Reshaping a minibinder against NsrR

A leucine on a surface loop of the bacterial transcriptional regulator NsrR offers a hydrophobic patch in a largely polar site. Histidine, serine and glutamine lie beside it, and the neighbouring helices carry both positive and negative charges.

Target sequence: MQFTHFTDYSLRTLIYLGARQDRLATISEIAESYGISQSHLTKVVHQLANRGYIQTTRGKGGGIRLAHSPQLINIGAVVRDMEENINLVECFNPNNQSCPLLPGCTLKSVLATARKNFFDTLNRYTLADLLTNQTSLNKMFDLKEPAQKN

Starting binder, 92 residues: DMDRLLERLFAILRRAMARIRRRGSPERMRMLERLYRELRRVARRDLRRAYRLVREMQNLFREIMDEEEYDRFFREVMRILYRIDRERRRRQ

Structure prediction before any mutation:
Amino acid sequence: MQFTHFTDYSLRTLIYLGARQDRLATISEIAESYGISQSHLTKVVHQLANRGYIQTTRGKGGGIRLAHSPQLINIGAVVRDMEENINLVECFNPNNQSCPLLPGCTLKSVLATARKNFFDTLNRYTLADLLTNQTSLNKMFDLKEPAQKN
Amino acid sequence: DMDRLLERLFAILRRAMARIRRRGSPERMRMLERLYRELRRVARRDLRRAYRLVREMQNLFREIMDEEEYDRFFREVMRILYRIDRERRRRQ
């Protein structure tokens, strides 16, 4: 089971912005840091802004930043917002109840429990929980640590 | 403005507690009440702690509410918390 690129890039973008709260970031620098397409990231940024997770500032010197404290950005909520199809099977869709095993389908019940457990795990984490290793993040994103005064 | 946002948060949480009053165990309902009182006491002085207290309350609500009910409740709470956080940033 794999997240769509859209959800994966959304989570990566939020992690980058969480590590770079000291200034606005550009789509270009985020794309370069992860080695991913700017065109895909532009769509991700648009949707993250639409969902209220990030803010954009237009013009020269503009960029993007987190809209909320990382402590308030729930990982399970981000995945639910950005993942297009969170239904594991067709019959999870209330508009598609054509399966002859309904009602009382044991398979549907088992899969519903598995999906619940998946999101129960993600719901326990915030973006802040993912940012606890700042030294490793600085190295991965080529970020400068605060300057030391002599 | 911050006071009005906090009172809205408190009202949302209190209404949710009333809605589940007969469904939660006495122990869980007592814990929710203690967390609610602590939240009201600290929210104007320490928003970081307030956010943690709300998260603890949300975890208890999740154990009592069904998935659809919890999702609606969660989103309602987070909408207010986002406005509170934005107001906090604006005042810096």
């Amino acid at each position: 089971m794999q997240f769509t690129h859209f959800t994966d890039y959304s989570l990566r973008t939020l992690i980058y912005l969480g590590a770079r709260q000291d200034r606005l970031a550009t789509i270009s620098e985020i794309a370069e840091s992860y080695g991913i397409s700017q065109s895909h990231l532009t769509k991700v940024v648009h949707q993250l802004a639409n969902r209220g997770y990030i803010q954009t500032t237009r013009g020269k010197g503009g960029g993007i930043r987190l809209a909320h404290s990382p402590q308030l950005i729930n990982i399970g909520a981000v995945v639910r917002d950005m993942e297009e199809n969170i239904n594991l099977v067709e019959c999870f869709n209330p508009n598609n109840q054509s399966c002859p095993l309904l009602p009382g389908c044991t398979l549907k019940s088992v899969l519903a429990t598995a999906r619940k457990n998946f999101f129960d795990t993600l719901n326990r984490y915030t973006l802040a929980d993912l940012l606890t290793n700042q030294t490793s993040l600085n190295k991965m994103f080529d970020l400068k640590e605060p300057a030391q005064k002599n | 403005d911050m006071d009005r946002l906090l009172e809205r948060l408190f009202a949302i949480l209190r209404r949710a507690m009333a809605r589940i009053r007969r469904r939660g165990s006495p122990e869980r309902m007592r814990m929710l009440e203690r967390l609610y009182r602590e939240l009201r006491r600290v929210a104007r002085r320490d928003l970081r702690r307030a956010y943690r207290l709300v998260r603890e309350m949300q975890n208890l609500f999740r154990e009592i509410m069904d998935e659809e009910e919890y999702d609606r409740f969660f989103r309602e709470v987070m909408r207010i918390l986002y406005r509170i956080d934005r107001e906090r940033r604006r005042r810096q």

The binder meets this site with its third and fourth helices. All structures here are computed, and every gain, loss or tie is an estimate rather than a measurement. Each candidate is compared with the reference, the best design so far. Mutated positions belong to the binder, and the residues they contact belong to the target unless stated otherwise.

1. The first candidate changes glutamate 67 to arginine and aspartate 85 to histidine. Glu67 forms a salt bridge with Arg115, while Asp85 hydrogen-bonds to the Ser69 backbone and rests against Leu72. By the model, this candidate is far less likely to bind. No reliable pose emerges, though a positive charge facing Arg115 is a plausible liability.

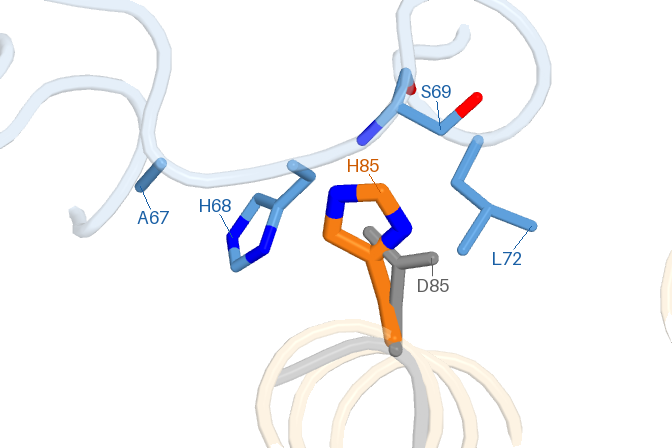
Aspartate 85 to histidine, overlaid on the earlier pose near target His68, Ser69 and Leu72, with the old side chain gray, the new one orange and target residues blue. In every panel, a dashed line is a polar contact in that particular model; the description keeps to bonds found in a majority of the models.

2. Tyrosine 51 to aspartate comes with tyrosine 82 to arginine. Both rings lie against Leu72, with Tyr51 also touching Gln71 and Tyr82 touching His68. Predicted binding is much weaker. The model cannot place the binder with confidence, probably because charged groups make poor cover for a leucine.

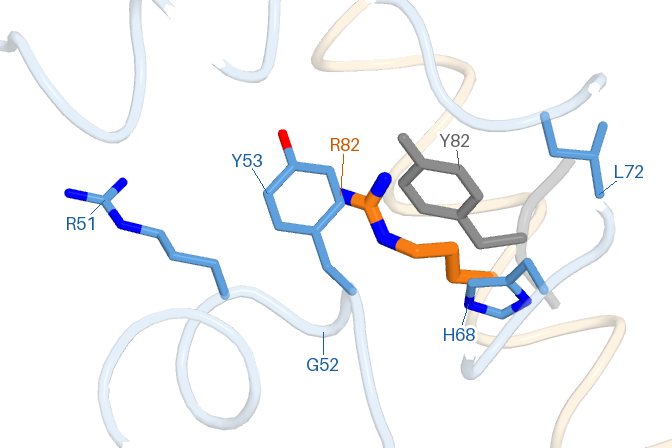
Tyrosine 82 to arginine, with target Tyr53, His68 and Leu72.

3. Next are arginine 75 to isoleucine and arginine 89 to lysine. Arg75 pairs with Asp81, despite lying near Arg80, and Arg89 hydrogen-bonds to the backbone of Ala67 and His68. The pair is expected to hurt badly. The pose is uncertain, but isoleucine cannot form a salt bridge, and lysine offers fewer hydrogen-bond donors than arginine.

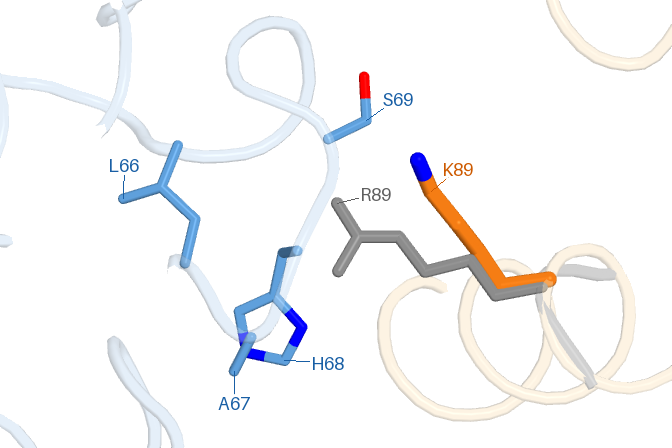
Arginine 89 to lysine, overlaid on the earlier pose near target Ala67, His68 and Ser69.

4. This candidate changes arginine 52 to glutamate and arginine 62 to asparagine. Arg52 only grazes Gln71; Arg62 bridges to Asp120 but sits near the positive Arg124. It is predicted to bind more tightly and becomes the reference. Glu52 remains marginal, while Asn62 hydrogen-bonds to Asp120 and, through a backbone contact, to Lys116. A neutral amide may suit this patch of mixed charges, though neither mutation is tested alone.

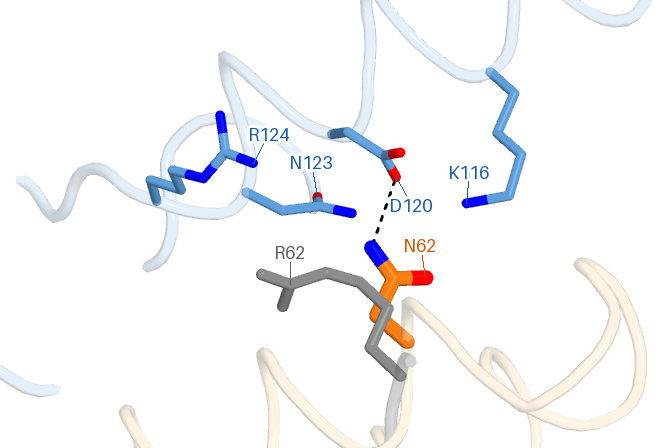
Arginine 62 to asparagine, with target Lys116, Asp120, Asn123 and Arg124.

5. Tyrosine 82 to tryptophan is paired with aspartate 85 to glutamate. Both old residues touch Leu72, with Tyr82 also on His68 and Asp85 bonded to the Ser69 backbone. The model rates binding less likely. Trp82 adds Tyr53 and a hydrogen bond to the Leu72 backbone, but Glu85 misses Ser69, and the bonds from binder Arg48 to Gln71 and binder Asn62 to Asp120 disappear. Those losses may outweigh the gains.

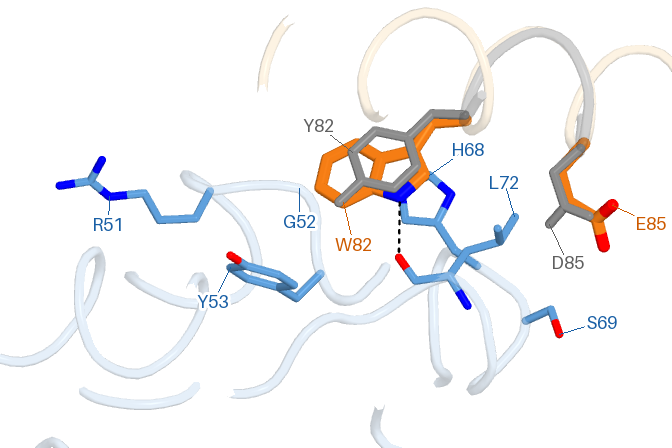
Tyrosine 82 to tryptophan and aspartate 85 to glutamate, with target Tyr53, His68, Ser69 and Leu72.

6. Here the mutations are tyrosine 51 to phenylalanine, methionine 78 to glutamine and tyrosine 82 to tryptophan. All three old side chains lie against Leu72. The trio is expected to help and is carried forward. Phe51 keeps Gln71 and Leu72, whereas Gln78 makes only light contact. Trp82 spreads across Gly52, Tyr53, His68 and Leu72 and donates a hydrogen bond to the Leu72 backbone. The larger ring plausibly fits better in this company, though the credit is shared.

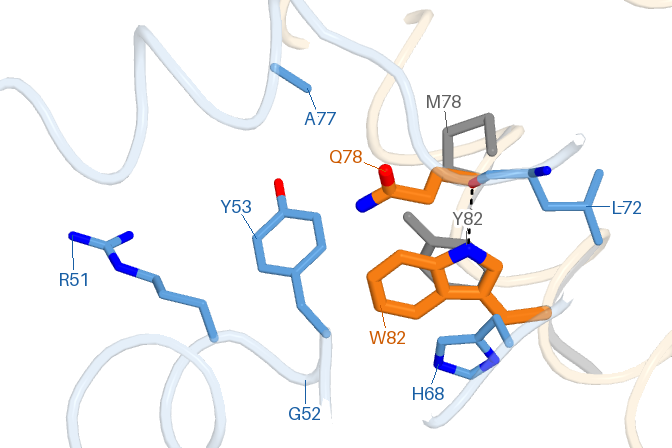
Tyrosine 82 to tryptophan and methionine 78 to glutamine, with target Gly52, Tyr53, His68, Leu72 and Ala77.

7. Aspartate 85 to glutamate returns, now with arginine 88 to alanine. Asp85 holds the Ser69 backbone, and Arg88 just brushes that serine. Predicted binding tightens, making this the new reference. Ala88 has no lasting contact, but Glu85 bonds to both the backbone and side chain of Ser69 while still touching Leu72. Since glutamate missed Ser69 in candidate 5, its fit seems to depend on its neighbours.

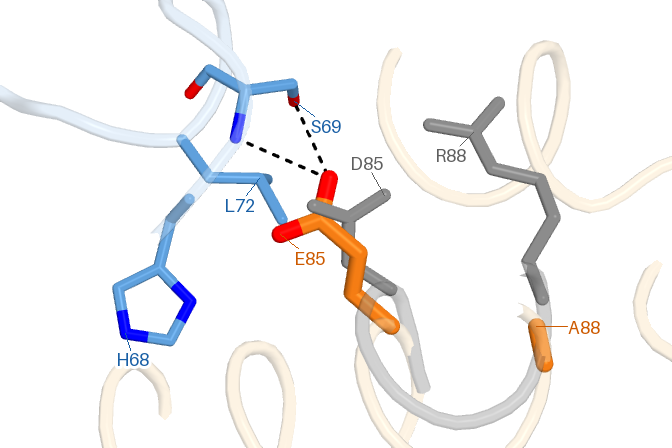
Aspartate 85 to glutamate and arginine 88 to alanine, with target His68, Ser69 and Leu72.

8. Glutamine 58 to leucine accompanies asparagine 59 to arginine. Gln58 has no stable contact, and Asn59 skims Asn123 and Arg124. Predicted binding is essentially unchanged, so the reference stays. Neither new residue engages the target, and binder Asn62 loses two hydrogen bonds at no apparent cost.

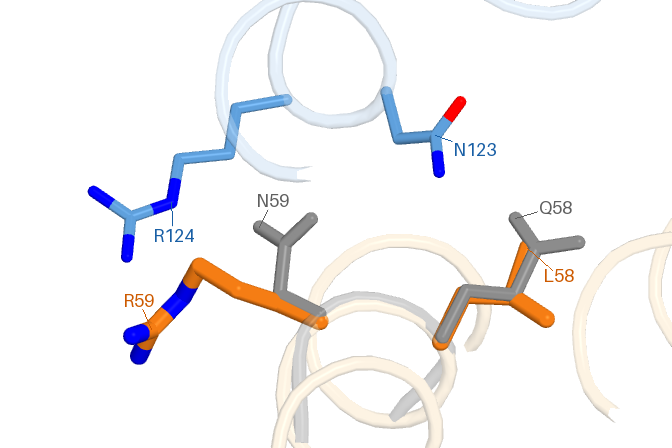
Asparagine 59 to arginine and glutamine 58 to leucine, with target Asn123 and Arg124.

9. Valine 54 to alanine is now combined with asparagine 59 to arginine. Val54 makes no regular target contact, and Asn59 lies at the fringe. This candidate is predicted to bind more weakly. Ala54 stays clear and Arg59 gains a bond to the Arg124 backbone, so the contacts do not explain the decline. Valine may support the binder's own fold.

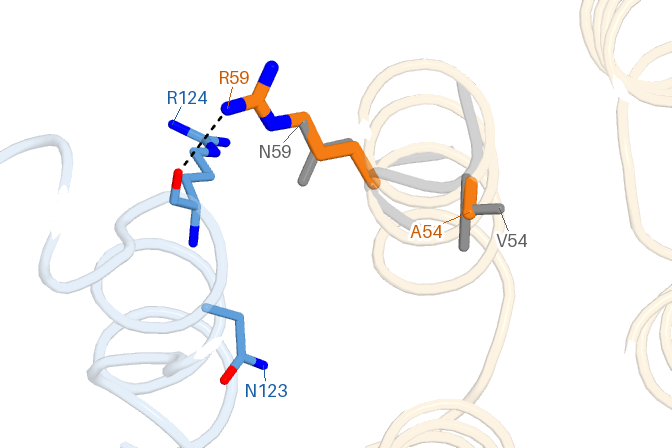
Asparagine 59 to arginine and valine 54 to alanine, with target Asn123 and Arg124.

10. Serine 25 to threonine, in a loop, joins glutamate 63 to aspartate. Neither old residue holds on to the target. The pair is expected to make little difference and is not kept. Thr25 stays out of contact, while Asp63 forms a salt bridge with Arg124, perhaps too exposed to water to add much.

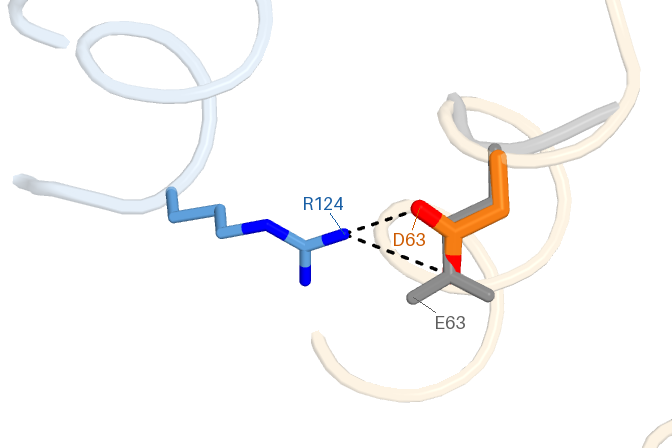
Glutamate 63 to aspartate, with target Arg124.

11. This candidate changes phenylalanine 51 to tryptophan, glutamate 67 to arginine and leucine 81 to isoleucine. Phe51 covers Gln71 and Leu72, Glu67 now bridges both Arg80 and Arg115, and Leu81 grazes Leu72. Binding becomes far less likely, by the model. Trp51 and Ile81 both contact Leu72, but Arg67 trades two salt bridges for a like charge beside Arg115, the likeliest cause.

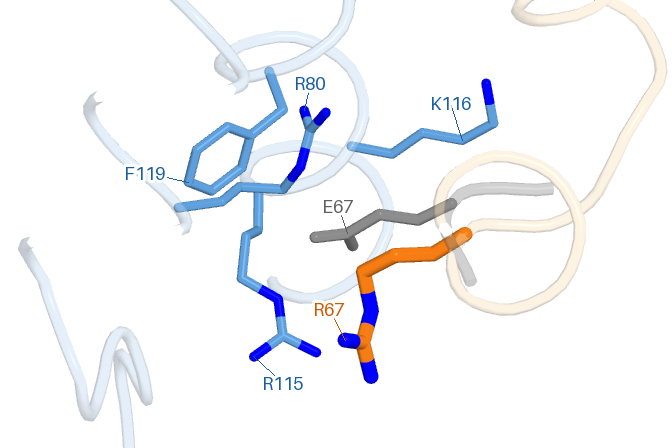
Glutamate 67 to arginine, with target Arg80, Arg115 and Lys116.

12. Glutamate 63 to lysine comes with arginine 75 to isoleucine. Glu63 has no firm partner, whereas Arg75 pairs with Asp81 and bonds to the Ala77 backbone. The model predicts much weaker binding. Neither replacement keeps hold of the target, and binder Glu67 loses its bridge to Arg80. Together with candidate 3, this suggests that Arg75 is an anchor.

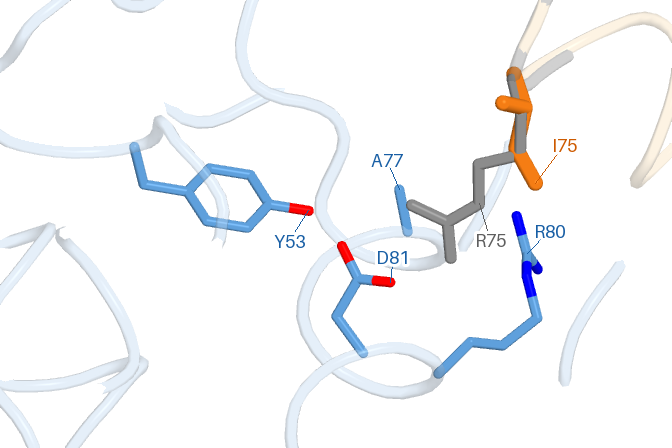
Arginine 75 to isoleucine, with target Ala77, Arg80 and Asp81.

13. Glutamate 67 to arginine is tried with glutamate 85 to aspartate. The old residues hold the Arg80–Arg115 pair and Ser69, respectively. These mutations are expected to hurt greatly. Asp85 keeps both hydrogen bonds to Ser69, while Arg67 again faces Arg115, pointing to charge repulsion.

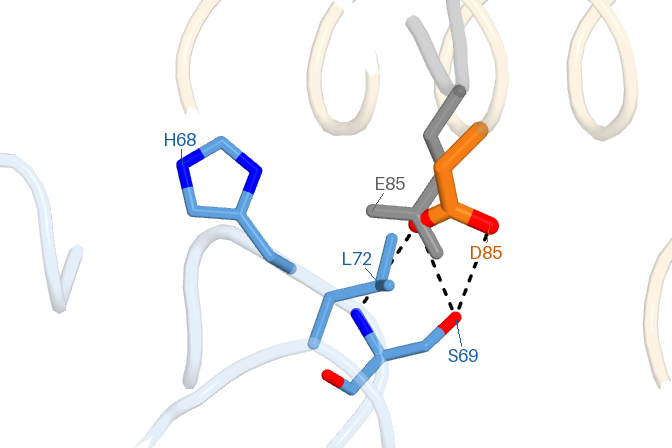
Glutamate 85 to aspartate, with target His68, Ser69 and Leu72.

14. The next pair is arginine 48 to leucine and glutamate 85 to lysine. Arg48 lightly touches Gln71, and Glu85 grips Ser69. By the model, the result is much less likely to bind. There is no trustworthy pose to inspect, but lysine cannot accept the hydrogen bonds that a carboxylate can.

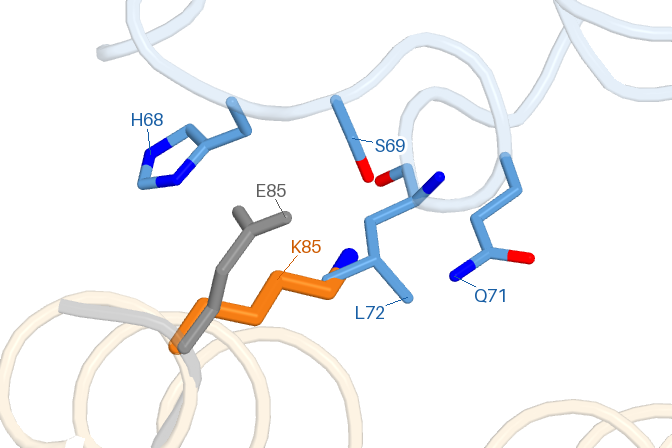
Glutamate 85 to lysine, overlaid on the earlier pose near target Ser69, Gln71 and Leu72.

15. Methionine 65 to glutamate, glutamate 68 to aspartate and tryptophan 82 to phenylalanine arrive together. Met65 makes a backbone hydrogen bond with Lys116, Glu68 is unengaged, and Trp82 covers and bonds to Leu72. Predicted binding weakens sharply. Glu65 loses the Lys116 bond, and Asp68 merely brushes Arg80. Phe82 still packs well but lacks the ring nitrogen that bonded to Leu72. Either lost bond could contribute.

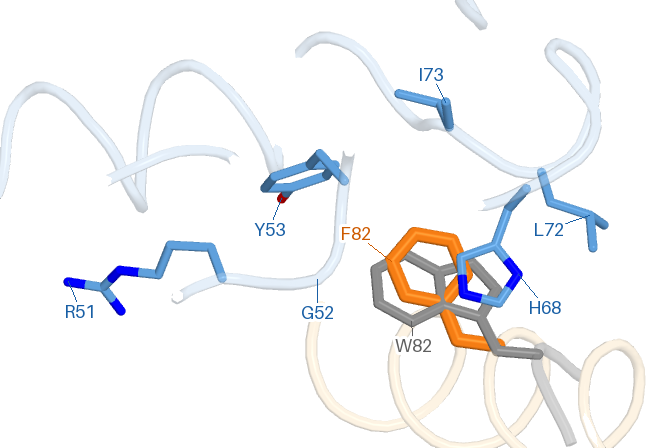
Tryptophan 82 to phenylalanine, with target Tyr53, His68, Leu72 and Ile73.

16. This candidate changes aspartate 66 to glycine, aspartate 71 to glutamate and glutamate 85 to aspartate. The old residues graze Lys116, bridge to Arg80 and bond to Ser69, respectively. It is about as likely to bind, by the model, and the reference stands. Gly66 stays peripheral, Glu71 keeps the salt bridge, and Asp85 keeps the Ser69 backbone bond. Either acid appears workable at positions 71 and 85.

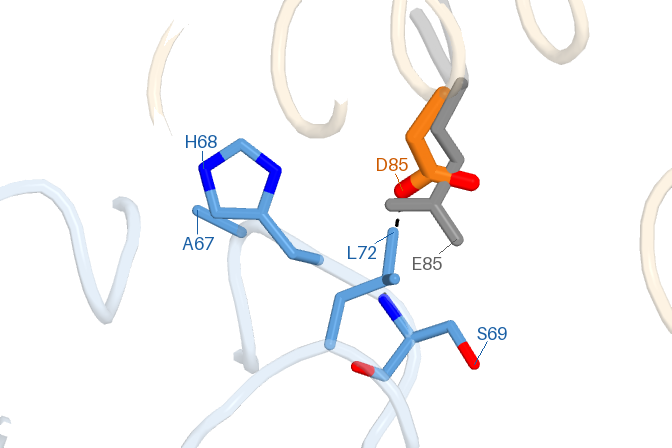
Glutamate 85 to aspartate, with target His68, Ser69 and Leu72.

17. Asparagine 62 to arginine is combined with isoleucine 84 to leucine and glutamate 85 to aspartate. Asn62 bonds to Lys116, Asp120 and Asn123, Ile84 has no stable contact, and Glu85 holds Ser69. The combination is predicted to bind far more weakly. Leu84 stays clear and Asp85 retains Ser69, but Arg62 gives up the hydrogen bonds and approaches Arg124. As candidate 4 suggested, arginine seems poorly suited here.

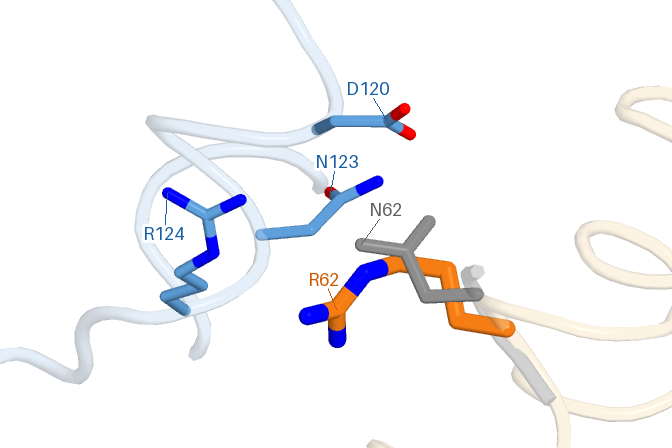
Asparagine 62 to arginine, with target Asp120, Asn123 and Arg124.

18. Arginine 55 to tyrosine is paired with glutamate 67 to aspartate. Arg55 bridges to Asp129, bonds to the Arg124 backbone and touches Thr126; Glu67 holds Arg80 and Arg115. The change is expected to hurt severely. Asp67 preserves both salt bridges, whereas Tyr55 keeps only Thr126, making the loss of arginine's polar contacts the more probable cause.

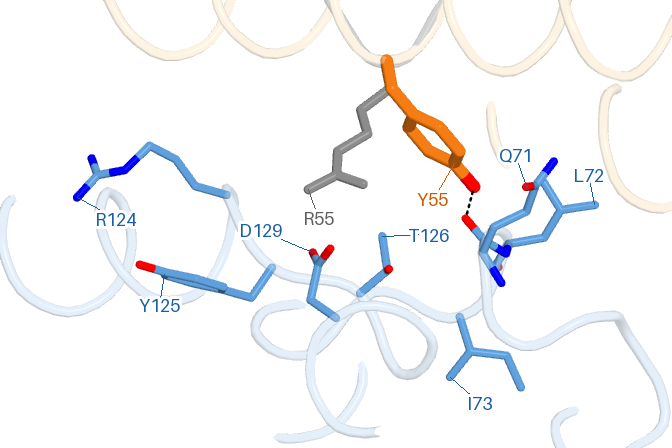
Arginine 55 to tyrosine, with target Arg124, Thr126 and Asp129.

The best design is candidate 7, which accumulates the mutations of candidates 4, 6 and 7. It has a confidently modelled interface and is predicted to bind far more tightly than the start.

Final binder: DMDRLLERLFAILRRAMARIRRRGSPERMRMLERLYRELRRVARRDLRRAFELVREMQNLFNEIMDEEEYDRFFREVQRILWRIEREARRRQ

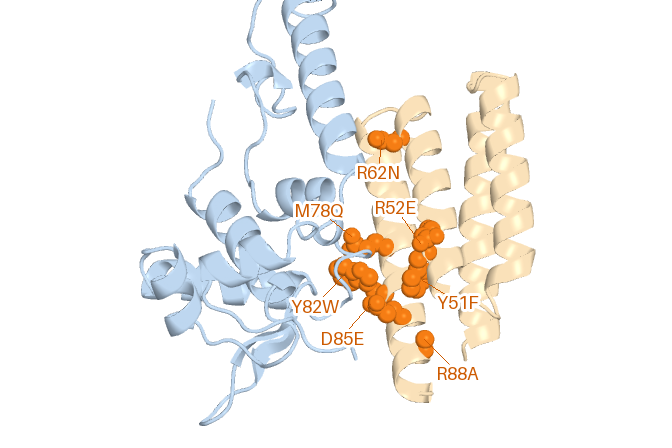
The final complex, with the target pale blue, the binder pale orange and side chains that differ from the start as orange spheres.

The predictions favor aromatic cover for the target's Leu72, supplied by binder Phe51 and Trp82, the latter also bonding to the backbone. Binder Phe74 adds packing against target Asn74 and Ala77. Around this core, they favor matched charges: acids at binder positions 67 and 71 facing Arg115 and Arg80, and arginines at 55 and 75 facing Asp129 and Asp81. Position 85 suits an acid that can bond to Ser69, and position 62 a neutral amide beside Asp120 and Asn123.

With the caution that every mutation was tested in company, the predictions argue against positive charge at binder positions 62, 67 and 85, charged replacements for the rings at 51 and 82, and giving up the arginine at 55 or 75.